Designing a nanobody against an anti-anti-sigma factor

Covering a protein surface means displacing its water, which nonpolar groups give up readily and polar groups only at a cost. The largely helical site considered here, on an anti-anti-sigma factor from the Bacteroidota/Chlorobiota group, mixes both kinds. Every structure and effect below comes from comparing computer predictions, and none is measured.

Target sequence: MEFKTENIELNGQTFTSVILDDESPGLSKLSELKQIILEKLETGQKFIAIDLGSVSNMNSSGLGILISCLKSVKEFQGEFVLLNPCDKLRHIFQITKLDSVFNII

Starting nanobody: QVQLVESGGGLVQPGGSLRLSCAASGSISSDIPMGWYRQAPGKQRELVAHILSEDITGYADSVKGRFTISRDNAKNTVYLQMNSLKPEDTAVYYCNELELDPLVDPNYRADEYASWGQGTQVTVSS

The predicted pose of the binder on its target:
């Protein structure tokens, strides 16, 4: 499955924003997302954002994949940002302590 | 199918320490969040610690500062180091994948997880 992407500006830096267009993404969709991010990193796109604006639910495996994406971006000396999470998802990040780990806008 | 086996429990005096192990019998991604739970006699099972990655962990208030969860991905094993043990820590300890629905919605009730191992007994007594 292809993901929509766009370039956005965050603090004067161009990020490649990958849009997760799924209200409740499953493991298969999130694994594809990780593969897309790896491909972008290998082509030199080190400033990666994931737009969570359409997401209302995520399970623990989904959080694991987001953490894996962060680790991969950091290995390439890049920056990783999560955009537009709903209140439920922000609460998940808070109670799991991921709000201090992810850069969330 | 991945099987999880808890070990490392035993009888210990108050103030003592134990290290619990949760070994996976098959391949498990290092990215799968895991939790340690405990169930004292006559009480509901409760989450005591969780690990999302090697450096991202959380604890129940009752064990914070005394328990440490960690993960060795090369051994497919999750550990719970329990220090300064108290009689109140007496319980059967279980590991499992972390379930988020009860954490997100305080009114949400999942009757039970699909499966649990046999657990490992921790008894803190004089």
């Amino acid at each position: 499955m292809e993901f929509k992407t766009e370039n956005i500006e965050l603090n004067g830096q161009t990020f490649t924003s990958v849009i997760l267009d799924d209200e409740s993404p499953g493991l298969s969709k999130l694994s594809e997302l990780k593969q897309i991010i790896l491909e972008k990193l290998e082509t030199g796109q080190k400033f990666i954002a994931i737009d969570l604006g359409s997401v209302s639910n995520m399970n623990s495996s989904g959080l694991g994949i987001l953490i894996s994406c962060l680790k991969s971006v950091k290995e390439f000396q890049g920056e990783f940002v999560l955009l537009n999470p709903c209140d439920k998802l922000r609460h998940i990040f808070q109670i799991t302590k991921l709000d201090s780990v992810f850069n969330i806008i | 199918q991945v099987q999880l086996v808890e070990s490392g429990g035993g009888l210990v005096q108050p103030g003592g320490s134990l290290r619990l192990s949760c070994a996976a019998s098959g391949s498990i991604s290092s990215d799968i969040p895991m939790g340690w739970y405990r169930q004292a006699p006559g009480k509901q099972r409760e989450l005591v610690a969780h690990i999302l990655s090697e450096d991202i962990t959380g604890y129940a208030d009752s064990v914070k500062g005394r328990f440490t969860i960690s993960r060795d991905n090369a051994k497919n094993t999750v550990y719970l180091q329990m220090n300064s043990l108290k009689p109140e820590d007496t319980a059967v300890y279980y590991c499992n994948e972390l379930e988020l629905d009860p954490l997100v919605d305080p009114n949400y009730r999942a009757d039970e997880y699909a499966s649990w191992g046999q657990g490992t007994q921790v008894t803190v007594s004089s």

Residues are numbered sequentially along each chain, without an antibody numbering scheme. Mutations are always in the binder, and each variant is made from the incumbent, the best design so far.

Q: The starting nanobody has no reliable placement on the target, so the contacts of its CDR1 residue Pro33 are unknown. Does Pro33→Leu compromise predicted binding?

A: Yes, it does, and the start remains the incumbent. The variant has no reliable placement either, so contacts cannot explain the loss.

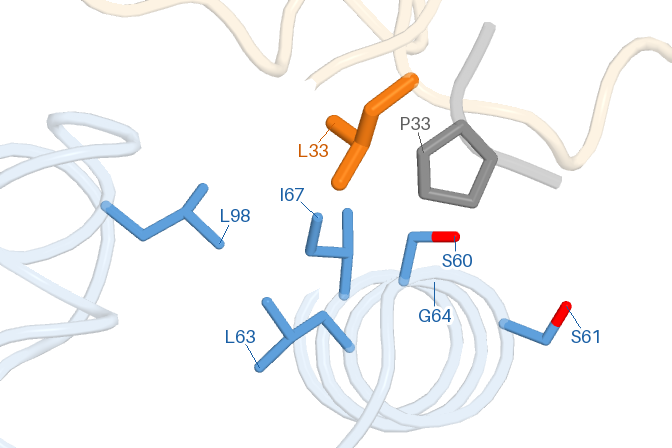
Pro33→Leu near target Ser60, Leu63 and Gly64, with the old side chain gray, the new one orange and target residues blue. In every panel, a dashed line is a polar contact in that particular model; the discussion ignores those that don't recur across predictions.

Q: Leu98→Phe + Leu100→Asn + Leu103→Ile changes three CDR3 leucines whose partners are unknown. If built, would it be expected to beat the incumbent?

A: Probably not; it would fall short. No dependable pose emerges, and the blame cannot be divided among the mutations.

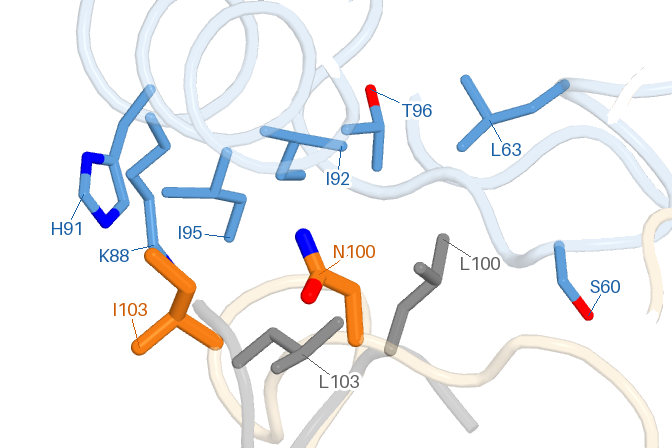
Leu100→Asn + Leu103→Ile with target Leu63, Ile92 and Ile95.

Q: Ser53, in CDR2, has no assignable contacts. Could the larger amide of Ser53→Asn boost predicted affinity?

A: No, binding likely stays level, and serine is kept. Exchanging one small polar group for another leaves the placement uncertain.

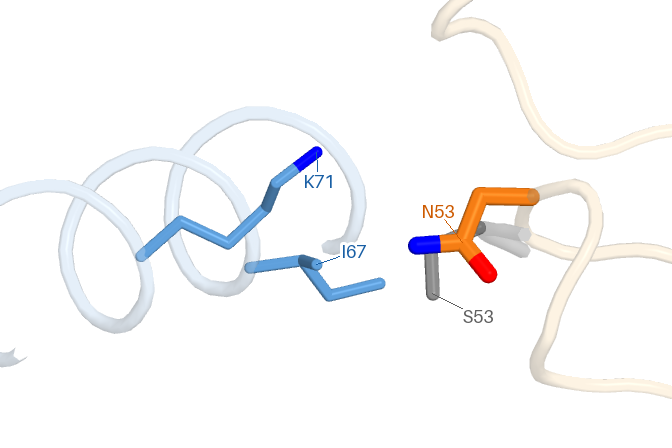
Ser53→Asn with target Ile67 and Lys71.

Q: Leu100→Ser puts a small hydroxyl side chain at a CDR3 position with no known partner. Does it compromise modelled binding?

A: Yes, and the incumbent stands. Lost hydrophobic surface is a possible cause, though there is no trustworthy pose to confirm it.

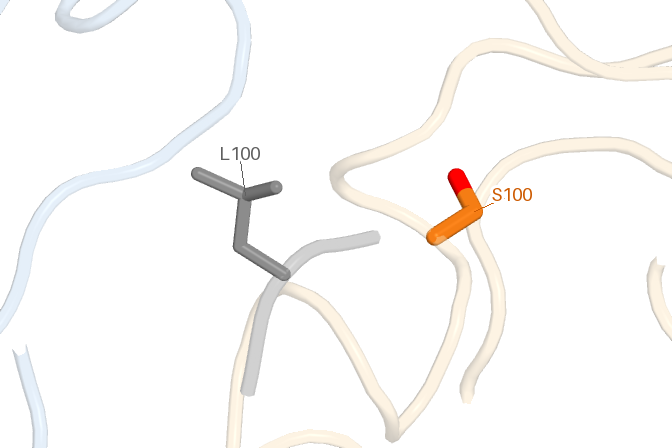
Leu100→Ser, with the old binder laid onto the new pose and no target residue close enough to draw.

Q: Ser53→Asp + Leu100→Gly + Leu103→Glu brings two acids and a glycine into CDR2 and CDR3, where contacts are undefined. Would it be expected to outperform the incumbent?

A: Probably not; it is predicted to bind less well. It still lacks a credible pose, so added charge and lost leucines are both suspects.

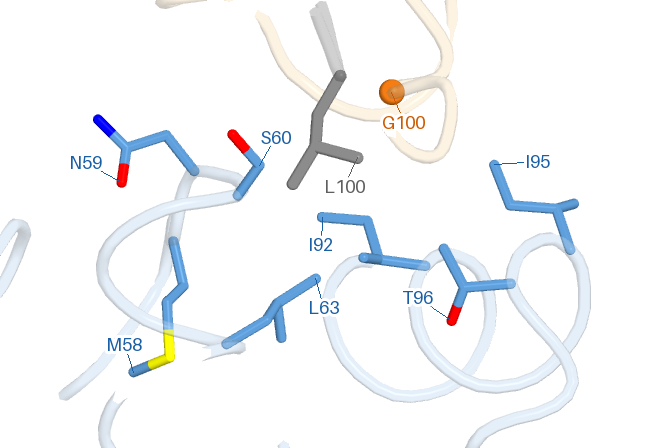
Leu100→Gly with target Asn59, Leu63 and Ile92.

Q: Pro33→Gly + His50→Phe + Leu100→Trp alters one residue in each CDR, none with established contacts. Could it strengthen predicted binding?

A: No, it likely weakens it, and the start is retained. The placement stays unresolved and offers no explanation.

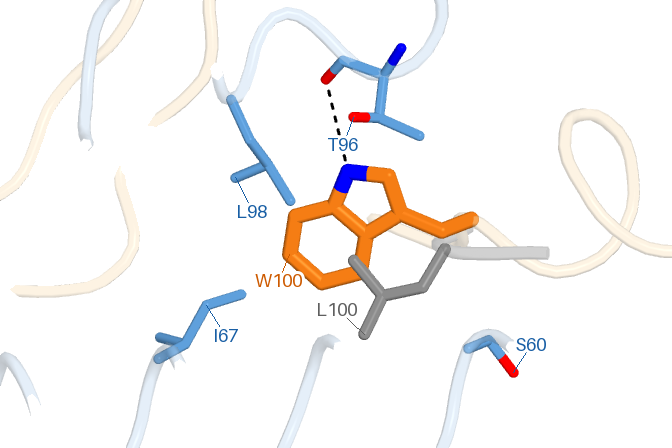
Leu100→Trp with target Ile67, Thr96 and Leu98, the old binder laid onto the new pose.

Q: Leu52→Phe places an aromatic ring at a CDR2 position whose partners are unknown. Does it compromise predicted binding?

A: No, it is an improvement and becomes the incumbent. The nanobody now takes a definite pose, with Phe52 against target Leu63, Ile67, Thr96 and Leu98. In this sequence, the ring probably fits the mostly nonpolar patch better than leucine does.

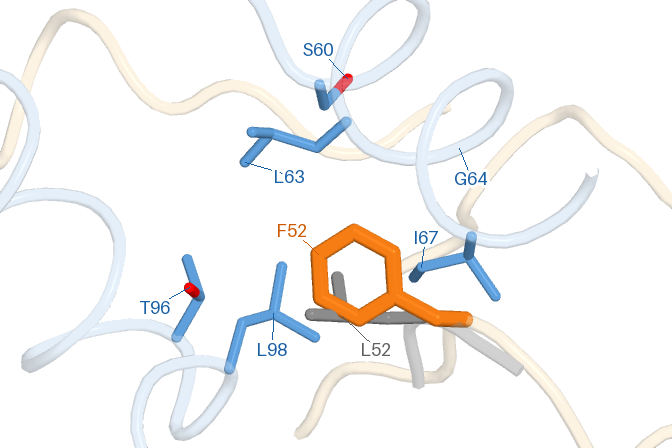
Leu52→Phe with target Leu63, Ile67, Thr96 and Leu98.

Q: The binder's Leu98, in CDR3, rests on target Ser60 and forms a backbone hydrogen bond with it. If Leu98→Tyr were built, would it be expected to beat the incumbent?

A: Probably not; it would fall short, and the pose becomes uncertain. Tyrosine has the same backbone atoms, so its bulky ring is the likelier obstacle at such close range.

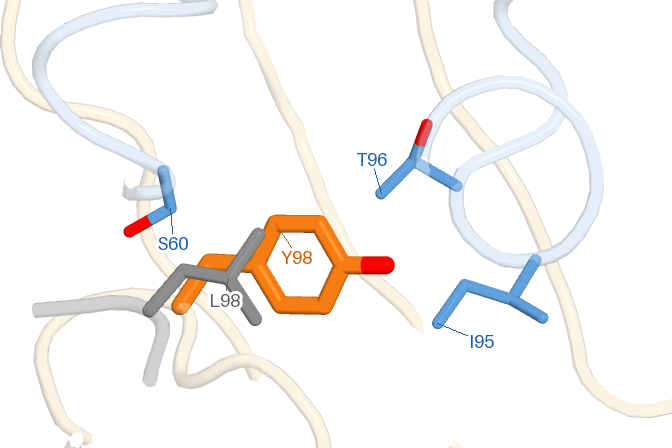
Leu98→Tyr with target Ser60, Ile95 and Thr96.

Q: Ile32, in CDR1, only grazes target Ser61. Could Ile32→Thr boost modelled affinity?

A: No, binding likely stays level, and the mutation is not adopted. Thr32 makes no persistent contact, which suggests that this side chain contributes little in this pose.

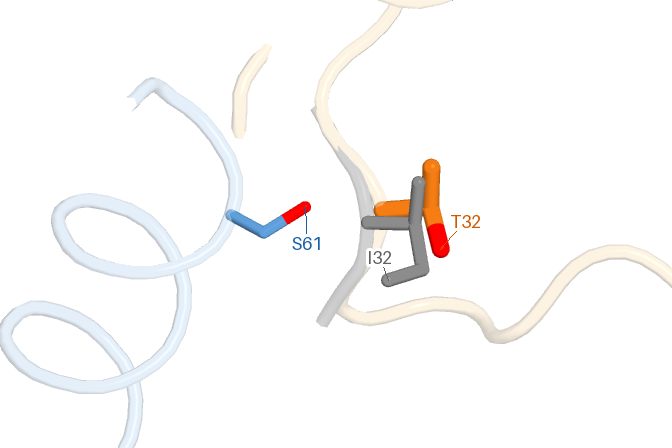
Ile32→Thr with target Ser61.

Q: Ile56, in CDR2, lies against target Ile67 and Val101. In CDR3, Leu98 holds target Ser60, and Leu100 covers target Asn59, Ser60 and Leu63. Does Ile56→Leu + Leu98→Val + Leu100→Val compromise predicted binding?

A: Yes, severely, and no dependable pose remains. All three positions stay hydrophobic, so reach or branching probably matters at one or more of them.

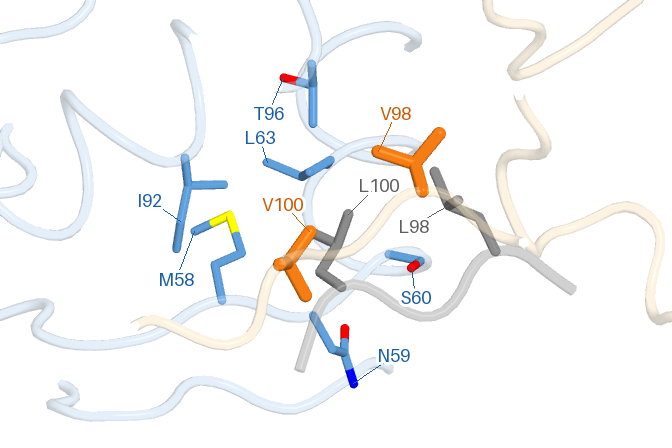
Leu98→Val + Leu100→Val with target Asn59, Ser60 and Leu63.

Q: Phe52→Pro + Leu98→Pro + Leu100→Asp replaces the ring on the nonpolar patch and both leucines around target Ser60. Would it be expected to beat the incumbent?

A: Probably not; it would fall far short, with no settled pose. Proline restricts the backbone and aspartate is costly to bury, but their effects cannot be separated here.

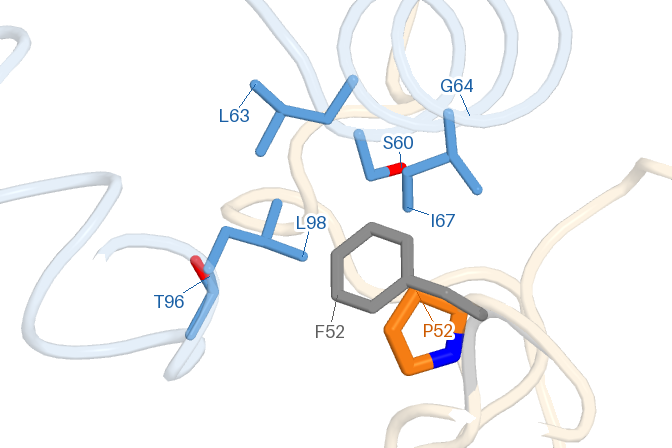
Phe52→Pro with target Leu63, Ile67 and Leu98, the variant laid onto the earlier design's pose.

Q: His50, in CDR2, leans on target Thr96 and hydrogen bonds to its backbone. In CDR3, Leu98 holds target Ser60 and Val104 touches target Ile92. Could His50→Ala + Leu98→Gln + Val104→Tyr raise predicted affinity?

A: No, binding likely stays level, and the incumbent is kept. The variant adopts a different pose, in which Ala50 and Tyr104 have no lasting partner and Gln98 just brushes target Thr96. The new arrangement may offset the lost contacts, so the tie does not show that they are dispensable in the old one.

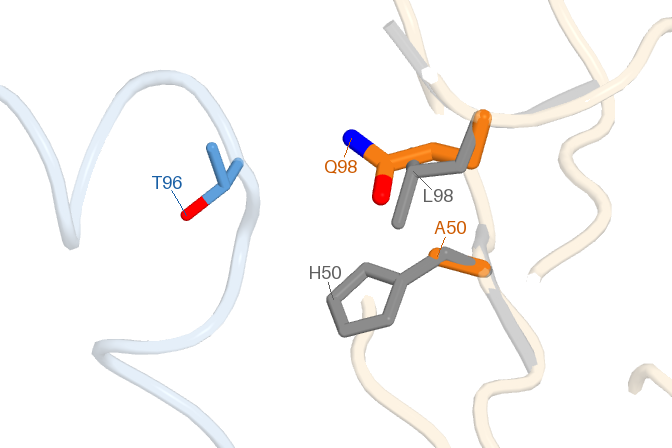
His50→Ala + Leu98→Gln with target Thr96, the old binder laid onto the new pose.

Q: In the incumbent, Pro33 sits against target Ser60 and Gly64. Does Pro33→Tyr compromise computed binding?

A: Yes, sharply, and the pose is lost. Those small target residues allow a close approach, which plausibly suits compact, rigid proline. That reading also fits the earlier losses with larger leucine and, alongside other mutations, flexible glycine.

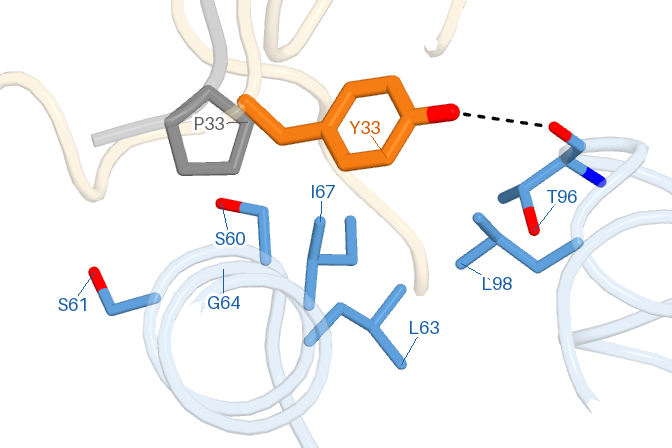
Pro33→Tyr with target Ser60, Leu63 and Gly64.

Q: Phe52 covers the nonpolar patch, while Ser53 grazes target Lys71 and Glu97, in CDR3, grazes target Ser61. If built, would Phe52→Met + Ser53→Gln + Glu97→Asn be expected to beat the incumbent?

A: Probably not; it would fall far behind, with no reliable placement. Flexible methionine may be a poor substitute for the ring, although either polar mutation could also be responsible.

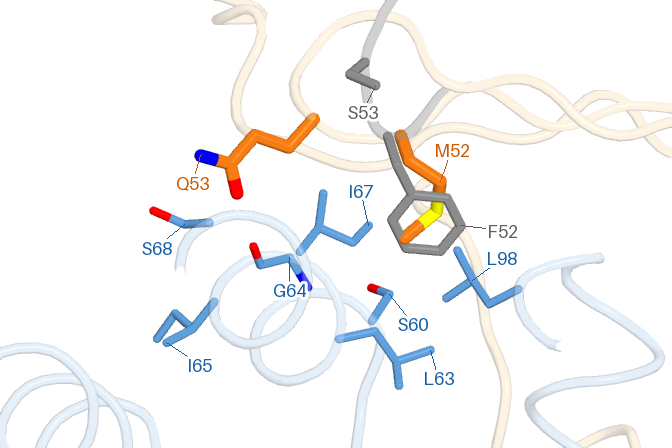
Phe52→Met + Ser53→Gln with target Leu63, Ile67 and Ser68.

Q: Phe52→Leu + Ser53→Leu + Glu112→Asp changes the same two CDR2 residues and a CDR3 acid with no regular target partner. Could it boost modelled affinity?

A: No, it likely reduces binding greatly, and the pose is again undefined. The return to Leu52 is a reasonable suspect, since it reverses an isolated gain, but the other mutations may add to the loss.

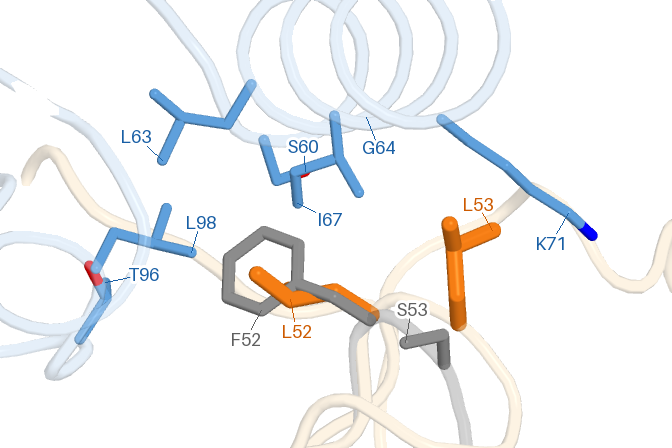
Phe52→Leu + Ser53→Leu with target Leu63, Ile67 and Lys71.

Q: Pro102, in CDR3, makes no sustained contact with the target. Does Pro102→Ala compromise predicted binding?

A: No, it is a large improvement, and the incumbent now carries both Phe52 and Ala102. Alanine has no sustained contact either. Elsewhere, the binder's Asp31 gains a hydrogen bond to target Ser68, while its Leu103 leaves target Ile95. Removing proline's backbone constraint may let the loops settle better, but the contacts alone do not explain so large a gain.

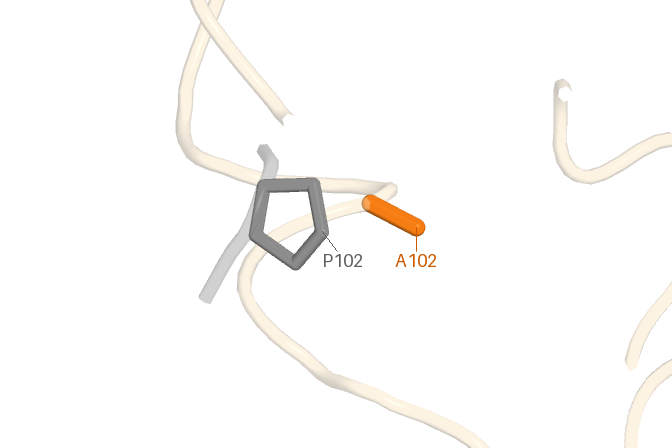
Pro102→Ala, with the old binder laid onto the new pose and no target residue near enough to draw.

Q: Ile32 now touches target Leu27, Phe52 still covers target Leu63, Ile67, Thr96 and Leu98, and Ala114, in CDR3, has no consistent partner. Would Ile32→Thr + Phe52→Val + Ala114→Tyr be expected to beat the incumbent?

A: Most likely, yes, and all three mutations are carried forward. The pose shifts: Thr32 meets target Ser60, Val52 keeps only target Thr96 and Leu98, and Tyr114 finds no lasting partner. Asp31, in CDR1, gives up a salt bridge with target Lys34 and settles against target Gly64, Ile67 and Ser68. Pro33 loses target Gly64, and Ile56 loses target Ile67. Smaller valine may make room for CDR1 to lie along the helix, but no single mutation can be credited.

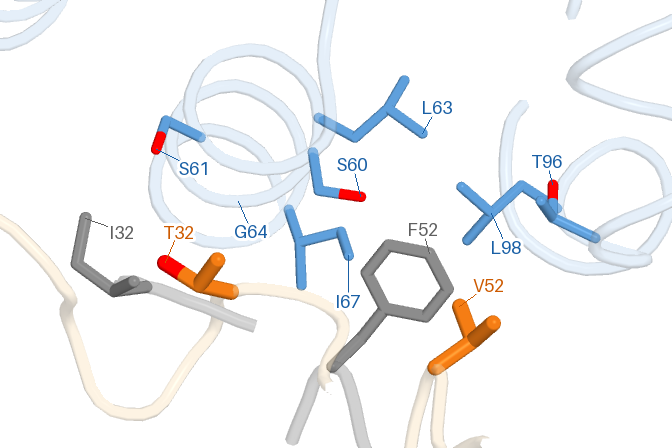
Ile32→Thr + Phe52→Val with target Ser60, Thr96 and Leu98.

Q: Asp31 lies along that helix and forms a salt bridge with target Lys71. The binder's Leu98 keeps its backbone hydrogen bond to target Ser60, and Leu100 contacts target Asn59, Leu63 and Ile92. Could Asp31→Thr + Leu98→Gly + Leu100→Ile strengthen predicted binding?

A: No, it likely weakens it greatly, and the incumbent stands. No credible pose remains. Threonine cannot form the salt bridge, glycine loosens the backbone and isoleucine branches closer to it than leucine does, so any of the three could contribute.

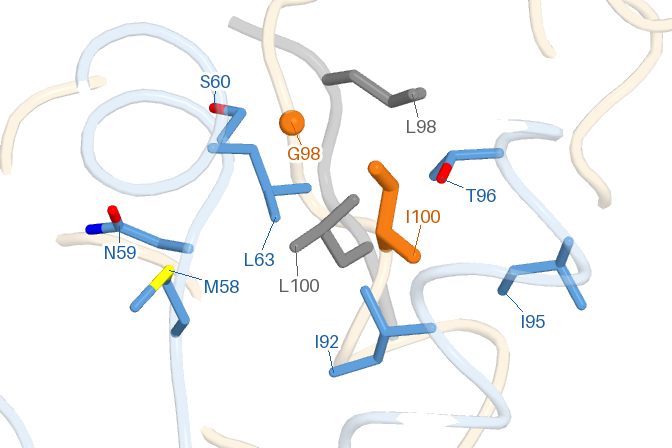
Leu98→Gly + Leu100→Ile with target Asn59, Ser60, Leu63 and Ile92.

The best design overall differs from the start by Ile32→Thr + Leu52→Val + Pro102→Ala + Ala114→Tyr. It is predicted to bind far better than the start, with moderate confidence in the modelled interface.

Final nanobody: QVQLVESGGGLVQPGGSLRLSCAASGSISSDTPMGWYRQAPGKQRELVAHIVSEDITGYADSVKGRFTISRDNAKNTVYLQMNSLKPEDTAVYYCNELELDALVDPNYRADEYYSWGQGTQVTVSS

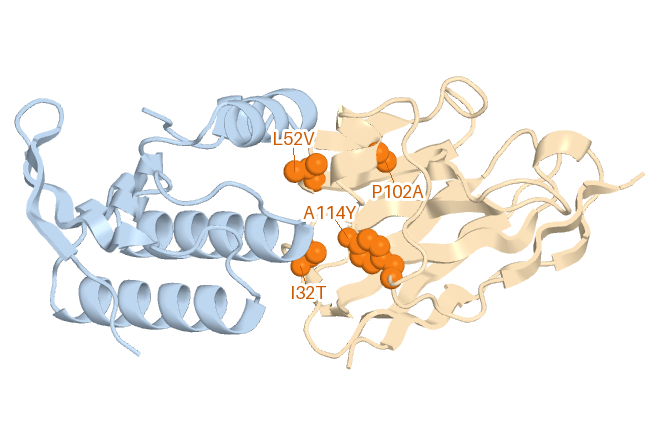
The final complex, with the target pale blue, the binder pale orange and the side chains that differ from the start as orange spheres.

The predictions favor a binder that covers this target's nonpolar surface while pairing with the polar groups beside it. In CDR1, that means an acid at position 31 to meet target Lys71, and compact Thr32 and Pro33 against target Ser60, with the proline also on target Leu63. In CDR2, a hydrophobic residue at position 52 covers target Thr96 and Leu98, and Ile56 rests on target Lys97. Phenylalanine serves at 52 in one pose and valine in the shifted one, whereas variants with leucine, methionine or proline fare worse.

In CDR3, Glu97 hydrogen bonds to the side chain and backbone of target Ser61, and the backbone of the binder's Leu98 bonds to target Ser60. Aliphatic side chains do the rest: Leu100 on target Asn59, Leu63 and Ile92, Leu103 once more on target Ile95, and Val104 on target His91 and Ile95. Alanine is preferred to proline at 102, although neither holds the target directly.

The predictions disfavor bulk at binder position 33 and aromatic rings at binder position 98. Every variant that replaces Leu100 also loses ground, though only serine is tested there alone, so leucine remains the best-supported choice.